# Nanobody design against a Clostridioides difficile tetratricopeptide repeat protein

Target sequence: MNFDGFPGYSDTTYNALDSINKSLKYLDKNDSDYKKNASNIYNLKGVILMFHKRFDEAQQYLNKALYFNKDNEDPKYNLNTIKNI

Starting nanobody (numbered sequentially along the chain): DVQLVESGGGLVQAGGSLRVSCAASGRTSILQLMGWFRQAPGKEREFVAAISRSGGSEYYADSVKGRFTISRDSAKNTVYLQMNSLKPEDTAVYYCAASVAISRFMFGFLGLYQYWGQGTQVTVSS

The two are predicted to dock like this:
């Protein structure tokens, strides 16, 4: 069921959070792209939470995405969506 | 509350070019990503290209890289797909799609996109 002004997401994303958490756990901190990868994964976690209408949690992870990479525009855009819902 | 309308489809010879357009109307301020999918007869709908709200991020399927260019005109809430070096394999109905969110990991997944147009036919003759 869609939230007011925020369309719902299909049930196919139901277990995506488990996969995301595993991806975060096994990121190689020695990888030169570690911060960029972490930022993108936290952004994805935020997006999944937005589609489940868990907006406070989504904001926390979108801000964490910015912490890892301040130049990542994706979490900035996604935070703006939450603000305008 | 968001409507997407495609235009510009048609018949073109192999090696030719065509530009399709997608105009968004309604509550467009919530859209963060707009793009194109296509569906040939008997095949699944597949990702073609997408562009972020700012125009700073562009995404392409491998099959169209170097041949197709996505762009946008934020003043008119319109997204364009310039298709060059067209092949018969590019024949499909092209659908405009839009999402309220953006993720580099999900831009090619149908489930990211909440709004869809009616489609415009592109036919590439040999």

All structures and binding outcomes here come from computational models, and none is measured.

## 1. F109→R

With F109→R in CDR3, the nanobody is predicted to bind better than the starting design. The phenylalanine has no stable contact, whereas the arginine lies against target loop residue G8, and binder Q114 loses touch with target P7. A flexible, polar side chain may suit this loop better. This design becomes the current lead.

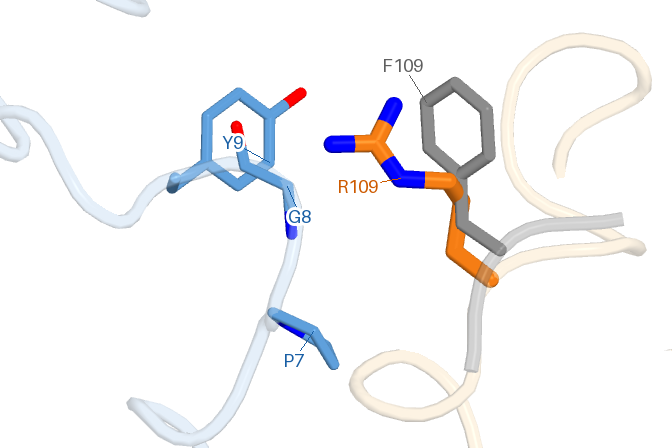
F109→R near target P7, G8 and Y9, with the old side chain gray, the new one orange and target residues blue. These views use one predicted model apiece and draw its polar contacts as dashes; the text counts only contacts that most of the models share.

## 2. Q32→L

The CDR1 substitution Q32→L is expected to hurt binding. Glutamine rests against target Y77 and hydrogen-bonds to its backbone and to target T81. Leucine keeps the packing but has no polar group for those bonds, which probably explains the loss. Binder S54 also loses its hydrogen bond to Y77, and the lead keeps Q32.

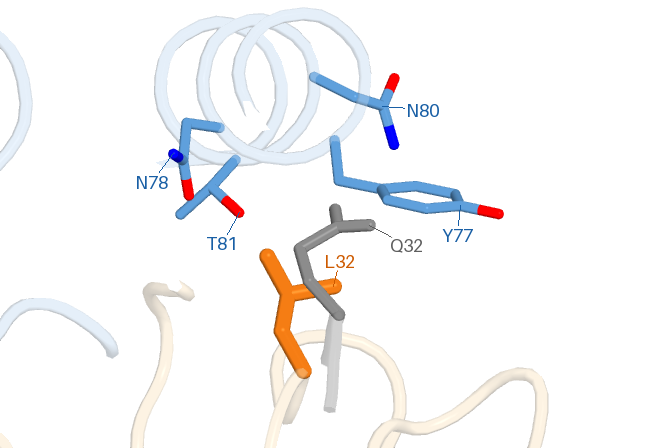
Q32→L beside target Y77, N78, N80 and T81.

## 3. Q32→E + I102→V + R104→W

This combination is computed to be strongly unfavorable and is dropped. In the lead, Q32 holds target Y77 and T81, I102 lies against target D74 and Y77, and R104 hydrogen-bonds to target N40. The variant cannot be placed reliably, so its contacts are unknown and no single substitution can be blamed.

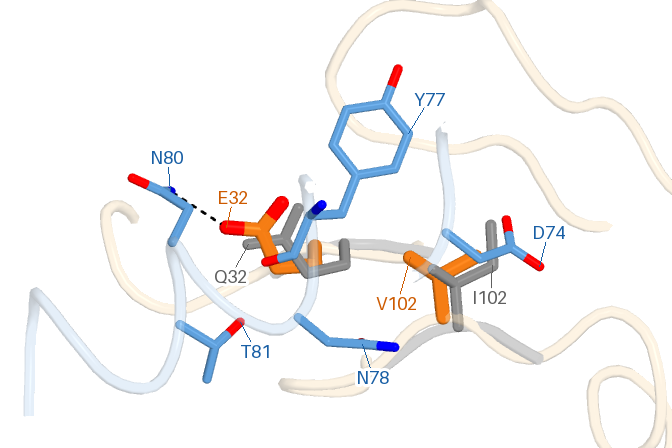
I102→V and Q32→E with target D74, Y77, N78 and T81.

## 4. I102→R

I102→R in CDR3 is predicted to stabilize the complex greatly. Arginine retains isoleucine's backbone hydrogen bonds to target N43 and N78 and its packing against D74 and Y77, while adding a salt bridge to D74. The likely advantage is a long side chain that both covers the helix surface and pairs with its negative charge. Elsewhere, binder V100 gains contact with target F6, and binder S54 loses its bond to Y77. The design takes over as the current lead.

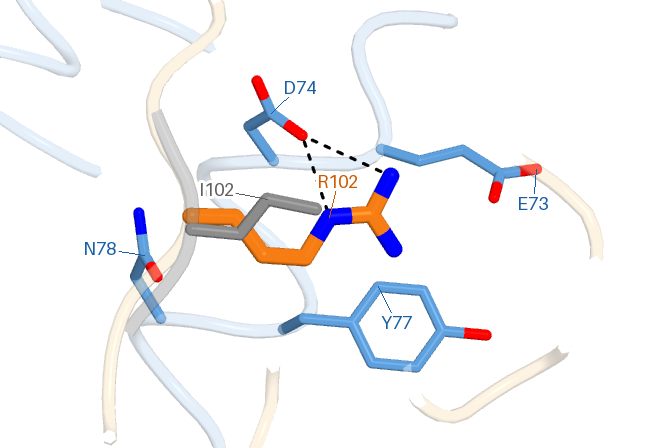
I102→R next to target E73, D74, Y77 and N78.

## 5. R102→F

The R102→F design is predicted to bind far worse, so arginine stays. Phenylalanine cannot form the salt bridge to target D74, and its rigid ring may fit poorly, although the modelled complex is too uncertain to show this.

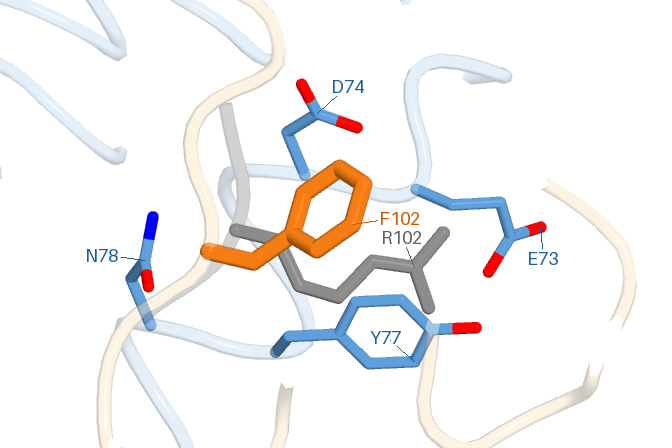
R102→F with target E73, D74, Y77 and N78.

## 6. Q32→A + V100→I + R102→F

Together these substitutions are expected to hurt binding badly. The nanobody shifts, and A32 only grazes target T81. I100 meets target M50 and F51, giving up valine's contacts with F6 and T81. F102 preserves the backbone bonds and packing but lacks the salt bridge, and binder R104 moves from target N40 to D74. The new contacts apparently cannot replace the lost polar ones, and the lead is unchanged.

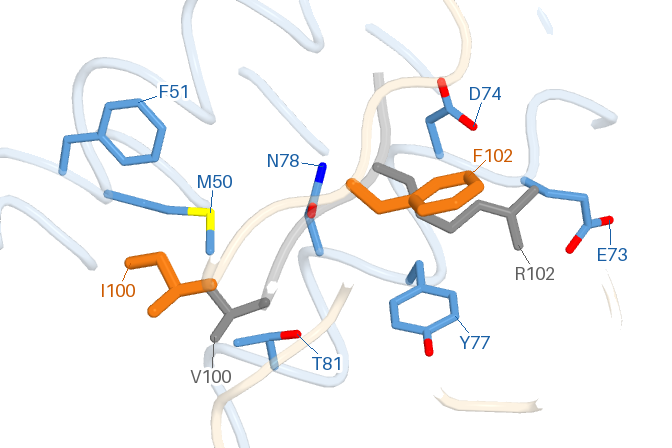
R102→F and V100→I among target M50, F51, D74, Y77 and T81.

## 7. Q32→A

On its own, Q32→A is predicted to destabilize the complex severely and is not kept. Alanine makes none of glutamine's contacts with target Y77 and T81, and binder R104 loses its hydrogen bond to target N40. Binder S54 now touches and hydrogen-bonds to Y77, which seems a poor replacement.

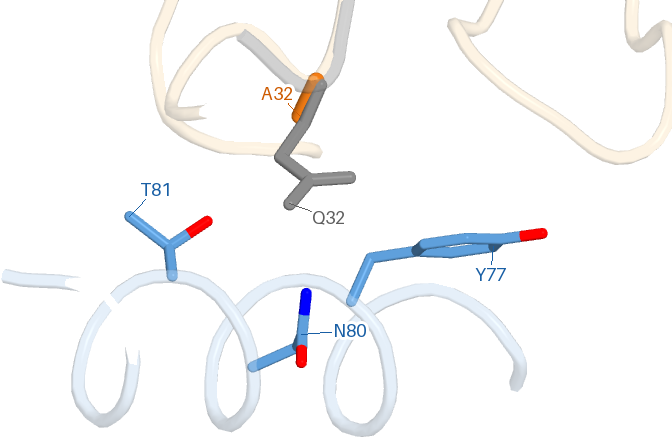
Q32→A near target Y77, N80 and T81.

## 8. A101→Y + R104→Q + Y113→S

These CDR3 substitutions are computed to be highly unfavorable, leaving the lead as it is. Y101 adds target M50 to alanine's contacts with V47 and F51. Q104 still touches target N40 but hydrogen-bonds to D74 instead, and position 113 has no lasting contact either way. The nanobody shifts, and CDR1 loses its hydrogen bonds to target Y77, T81 and N84. The bulky tyrosine may displace it, but that substitution is not tested alone.

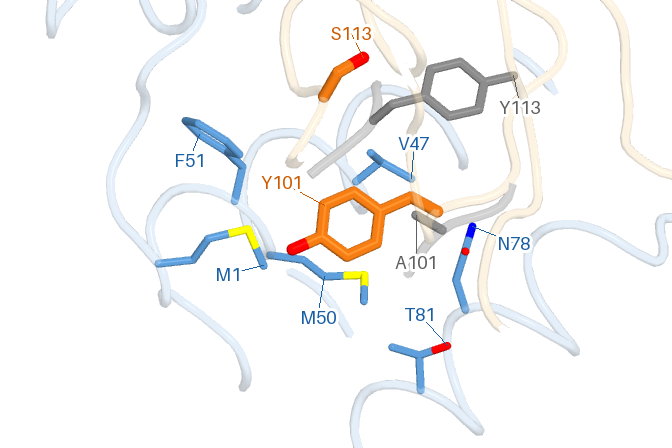
A101→Y and Y113→S, with target V47, M50 and F51 among the residues drawn.

## 9. Q32→G

Much worse binding is predicted for Q32→G, which is discarded. Glycine hydrogen-bonds to target Y77 through its backbone, but glutamine's packing and its bond to T81 disappear. With the leucine and alanine results, this suggests that the position needs both reach and a polar tip.

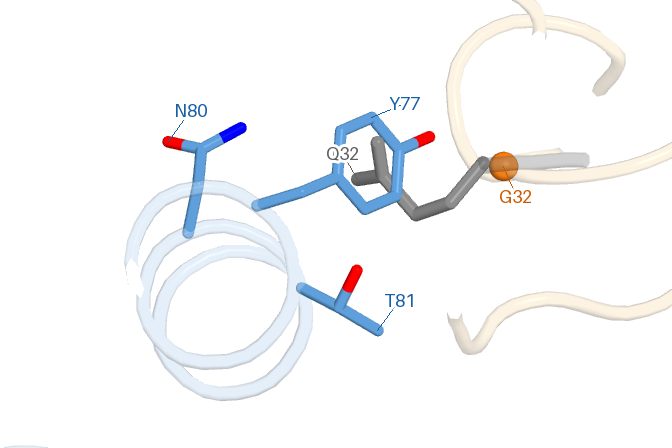
Q32→G beside target Y77, N80 and T81.

## 10. R27→G + S54→N + Y113→W

This design is predicted to bind far worse and is set aside. In CDR1, G27 loses arginine's hydrogen bond to the backbone of target N84. In CDR2, N54 hydrogen-bonds to target Y77, which serine only brushes. W113, like the tyrosine, makes no stable contact. Binder Q32 and R104 also lose bonds to target Y77 and N40 respectively, and binder M106 leaves target L44. These scattered losses plausibly outweigh the new bond.

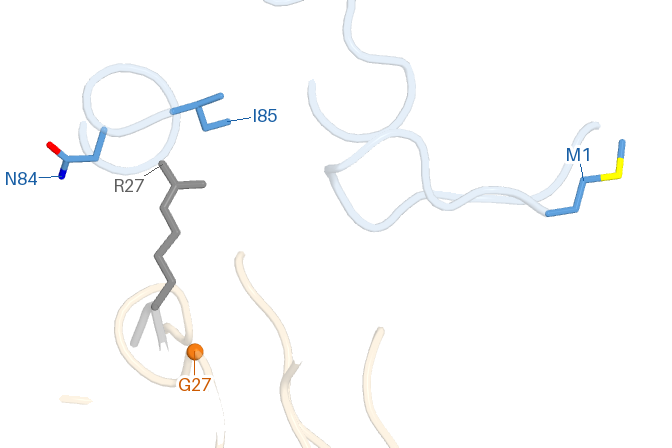
R27→G with target M1, N84 and I85.

## 11. R104→E + F105→I + L112→F

These CDR3 substitutions are expected to help binding. F112 reaches target V47 as well as the F51 that leucine touches, while I105 keeps phenylalanine's contacts with target N40, I41 and L44. E104 still rests against N40 but trades the hydrogen bond there for a backbone bond to target D74, bringing like charges close together. Wider hydrophobic coverage may offset that repulsion, though the contributions cannot be separated. The whole set passes into the current lead.

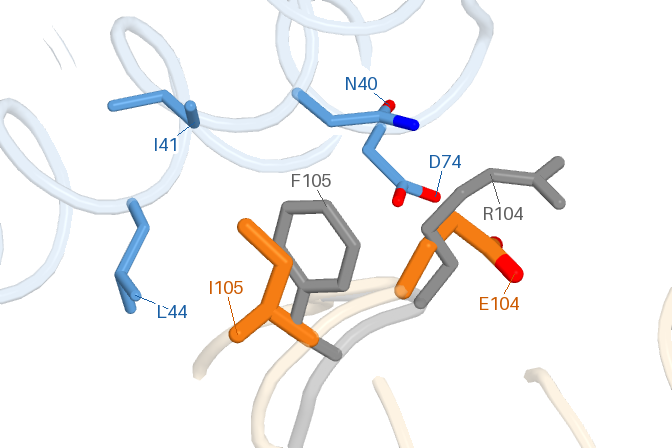
F105→I and R104→E against target N40, I41, L44 and D74.

## 12. G55→D + R102→F + Q114→M

This set is predicted to destabilize the complex markedly and is rejected. In the lead, G55 has no lasting contact, R102 pairs with target D74, and Q114 lies against target P7 and F51. No dependable arrangement emerges for the variant. R102→F is a likely contributor, given design 5.

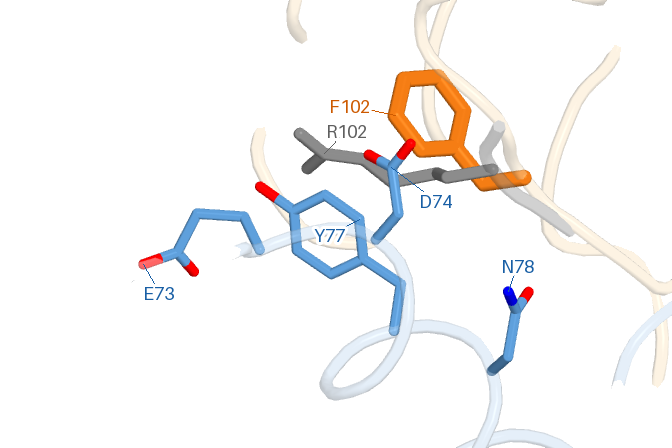
R102→F near target E73, D74, Y77 and N78.

## 13. R27→T + S99→P + S103→V

The combination is computed to be very unfavorable, and the lead stands. It removes the arginine that bonds to target N84, along with CDR3 serines that lightly touch target F51 (S99) and N43, L44 and D74 (S103). Proline or branched valine could distort the loop, but the variant's placement is too uncertain to tell.

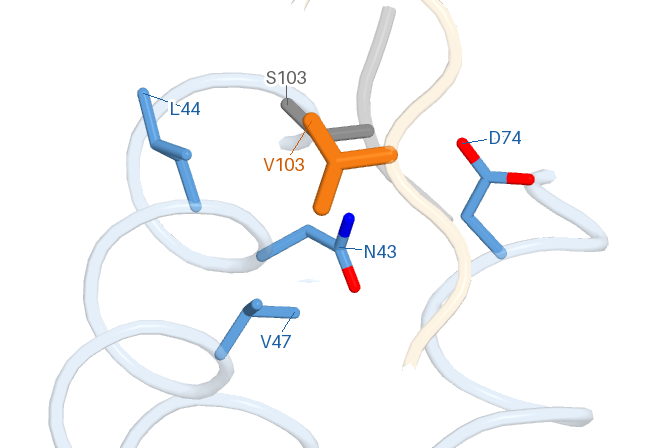
S103→V with target N43, L44, V47 and D74.

## 14. G55→D

Alone, G55→D in CDR2 is predicted to bind worse, so glycine stays. Aspartate gains contact with target Y77, which glycine lacks, while binder V100 loses its packing against target T81. Placing a charge against the aromatic ring, or losing glycine's flexibility, may cost more than the contact gives.

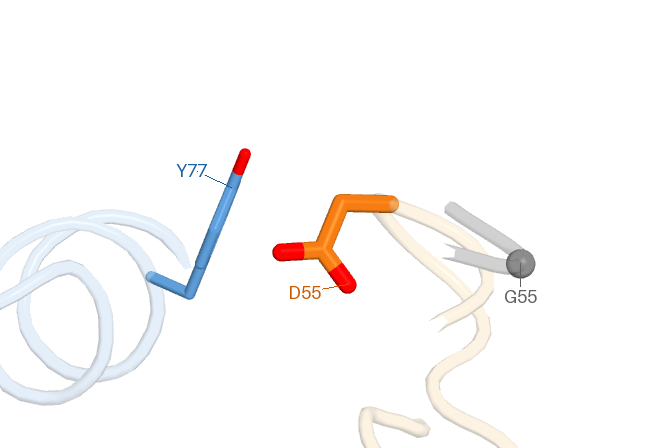
G55→D beside target Y77, with the earlier binder overlaid on the new pose.

## 15. S52→I

S52→I in CDR2 is expected to hurt binding greatly and is not adopted. Neither side chain has a stable target contact, so the effect is probably indirect, perhaps through loop shape. Binder S54 gains a hydrogen bond to target Y77, but binder Q32 loses its bond to that residue's backbone. Binder E104 and Q114 also lose their packing against target N40 and P7, respectively.

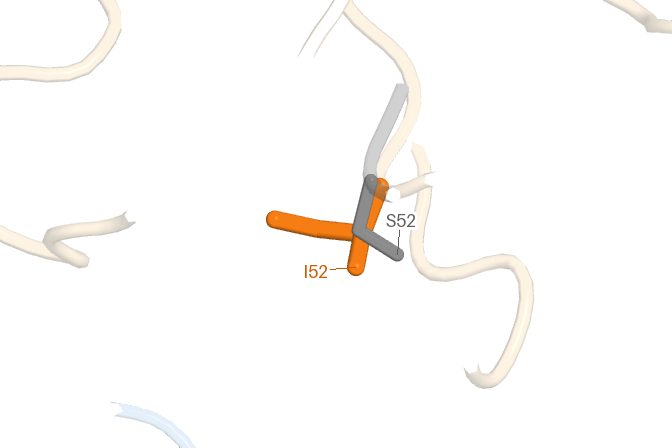
S52→I, with no target residue near enough to draw.

## 16. R102→F

Made in the current lead, R102→F is again predicted to bind far worse and is dropped. The variant has no reliable placement, and the substitutions from design 11 do not appear to compensate for removing the salt bridge to target D74.

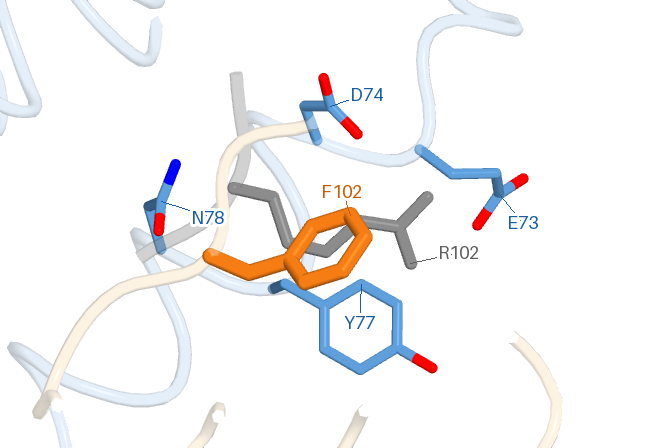
R102→F alongside target E73, D74, Y77 and N78.

## 17. R102→N

R102→N is computed to be strongly unfavorable, and arginine remains. The variant's contacts cannot be read with confidence. Asparagine is short and neutral, so polarity alone seems unable to replace arginine's packing against target Y77 and its charge pairing with D74.

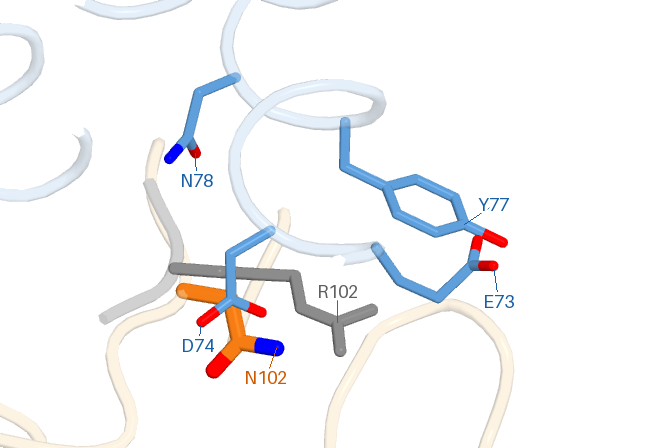
R102→N with target E73, D74, Y77 and N78, the variant overlaid on the earlier design's pose.

## What the predictions favor

Design 11 is the best overall, carrying I102→R + R104→E + F105→I + F109→R + L112→F. It is predicted to bind far better than the start, with a confidently modelled interface.

Final nanobody: DVQLVESGGGLVQAGGSLRVSCAASGRTSILQLMGWFRQAPGKEREFVAAISRSGGSEYYADSVKGRFTISRDSAKNTVYLQMNSLKPEDTAVYYCAASVARSEIMFGRLGFYQYWGQGTQVTVSS

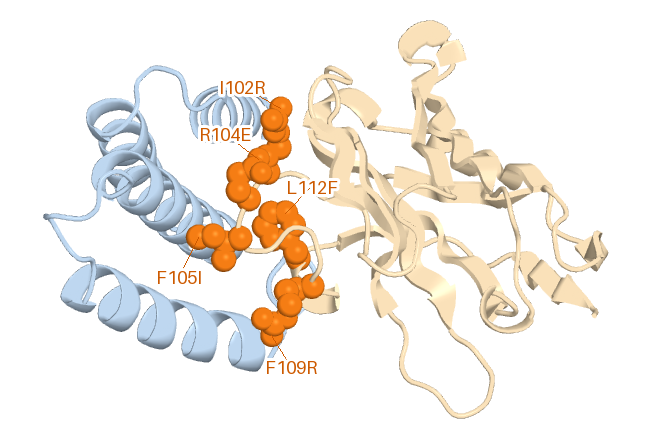
The final complex, with the target pale blue, the binder pale orange and side chains that differ from the start as orange spheres.

The predictions favor a polar grip on the target's C-terminal helix. Binder position 102 does best with arginine, long and positive, against target D74 and Y77, while its backbone bonds to N43 and N78. Position 32 favors glutamine, whose amide reaches target Y77 and T81. Binder V100 and R27 add hydrogen bonds to target T81 and N84.

Alongside this grip, the modelled interface uses hydrophobic side chains: binder A101 and F112 on target V47 and F51, I105 on I41 and L44, and M106 on L44. Binder E104 and Q114 cover target N40 and P7. Support for the residues at 104, 105 and 112 comes only as a set.

The predictions argue against phenylalanine or asparagine at binder position 102, small or nonpolar residues at 32, isoleucine at 52 and aspartate at 55. New contacts are generally not expected to pay when they come at the expense of the existing bonds to target D74, Y77 and T81.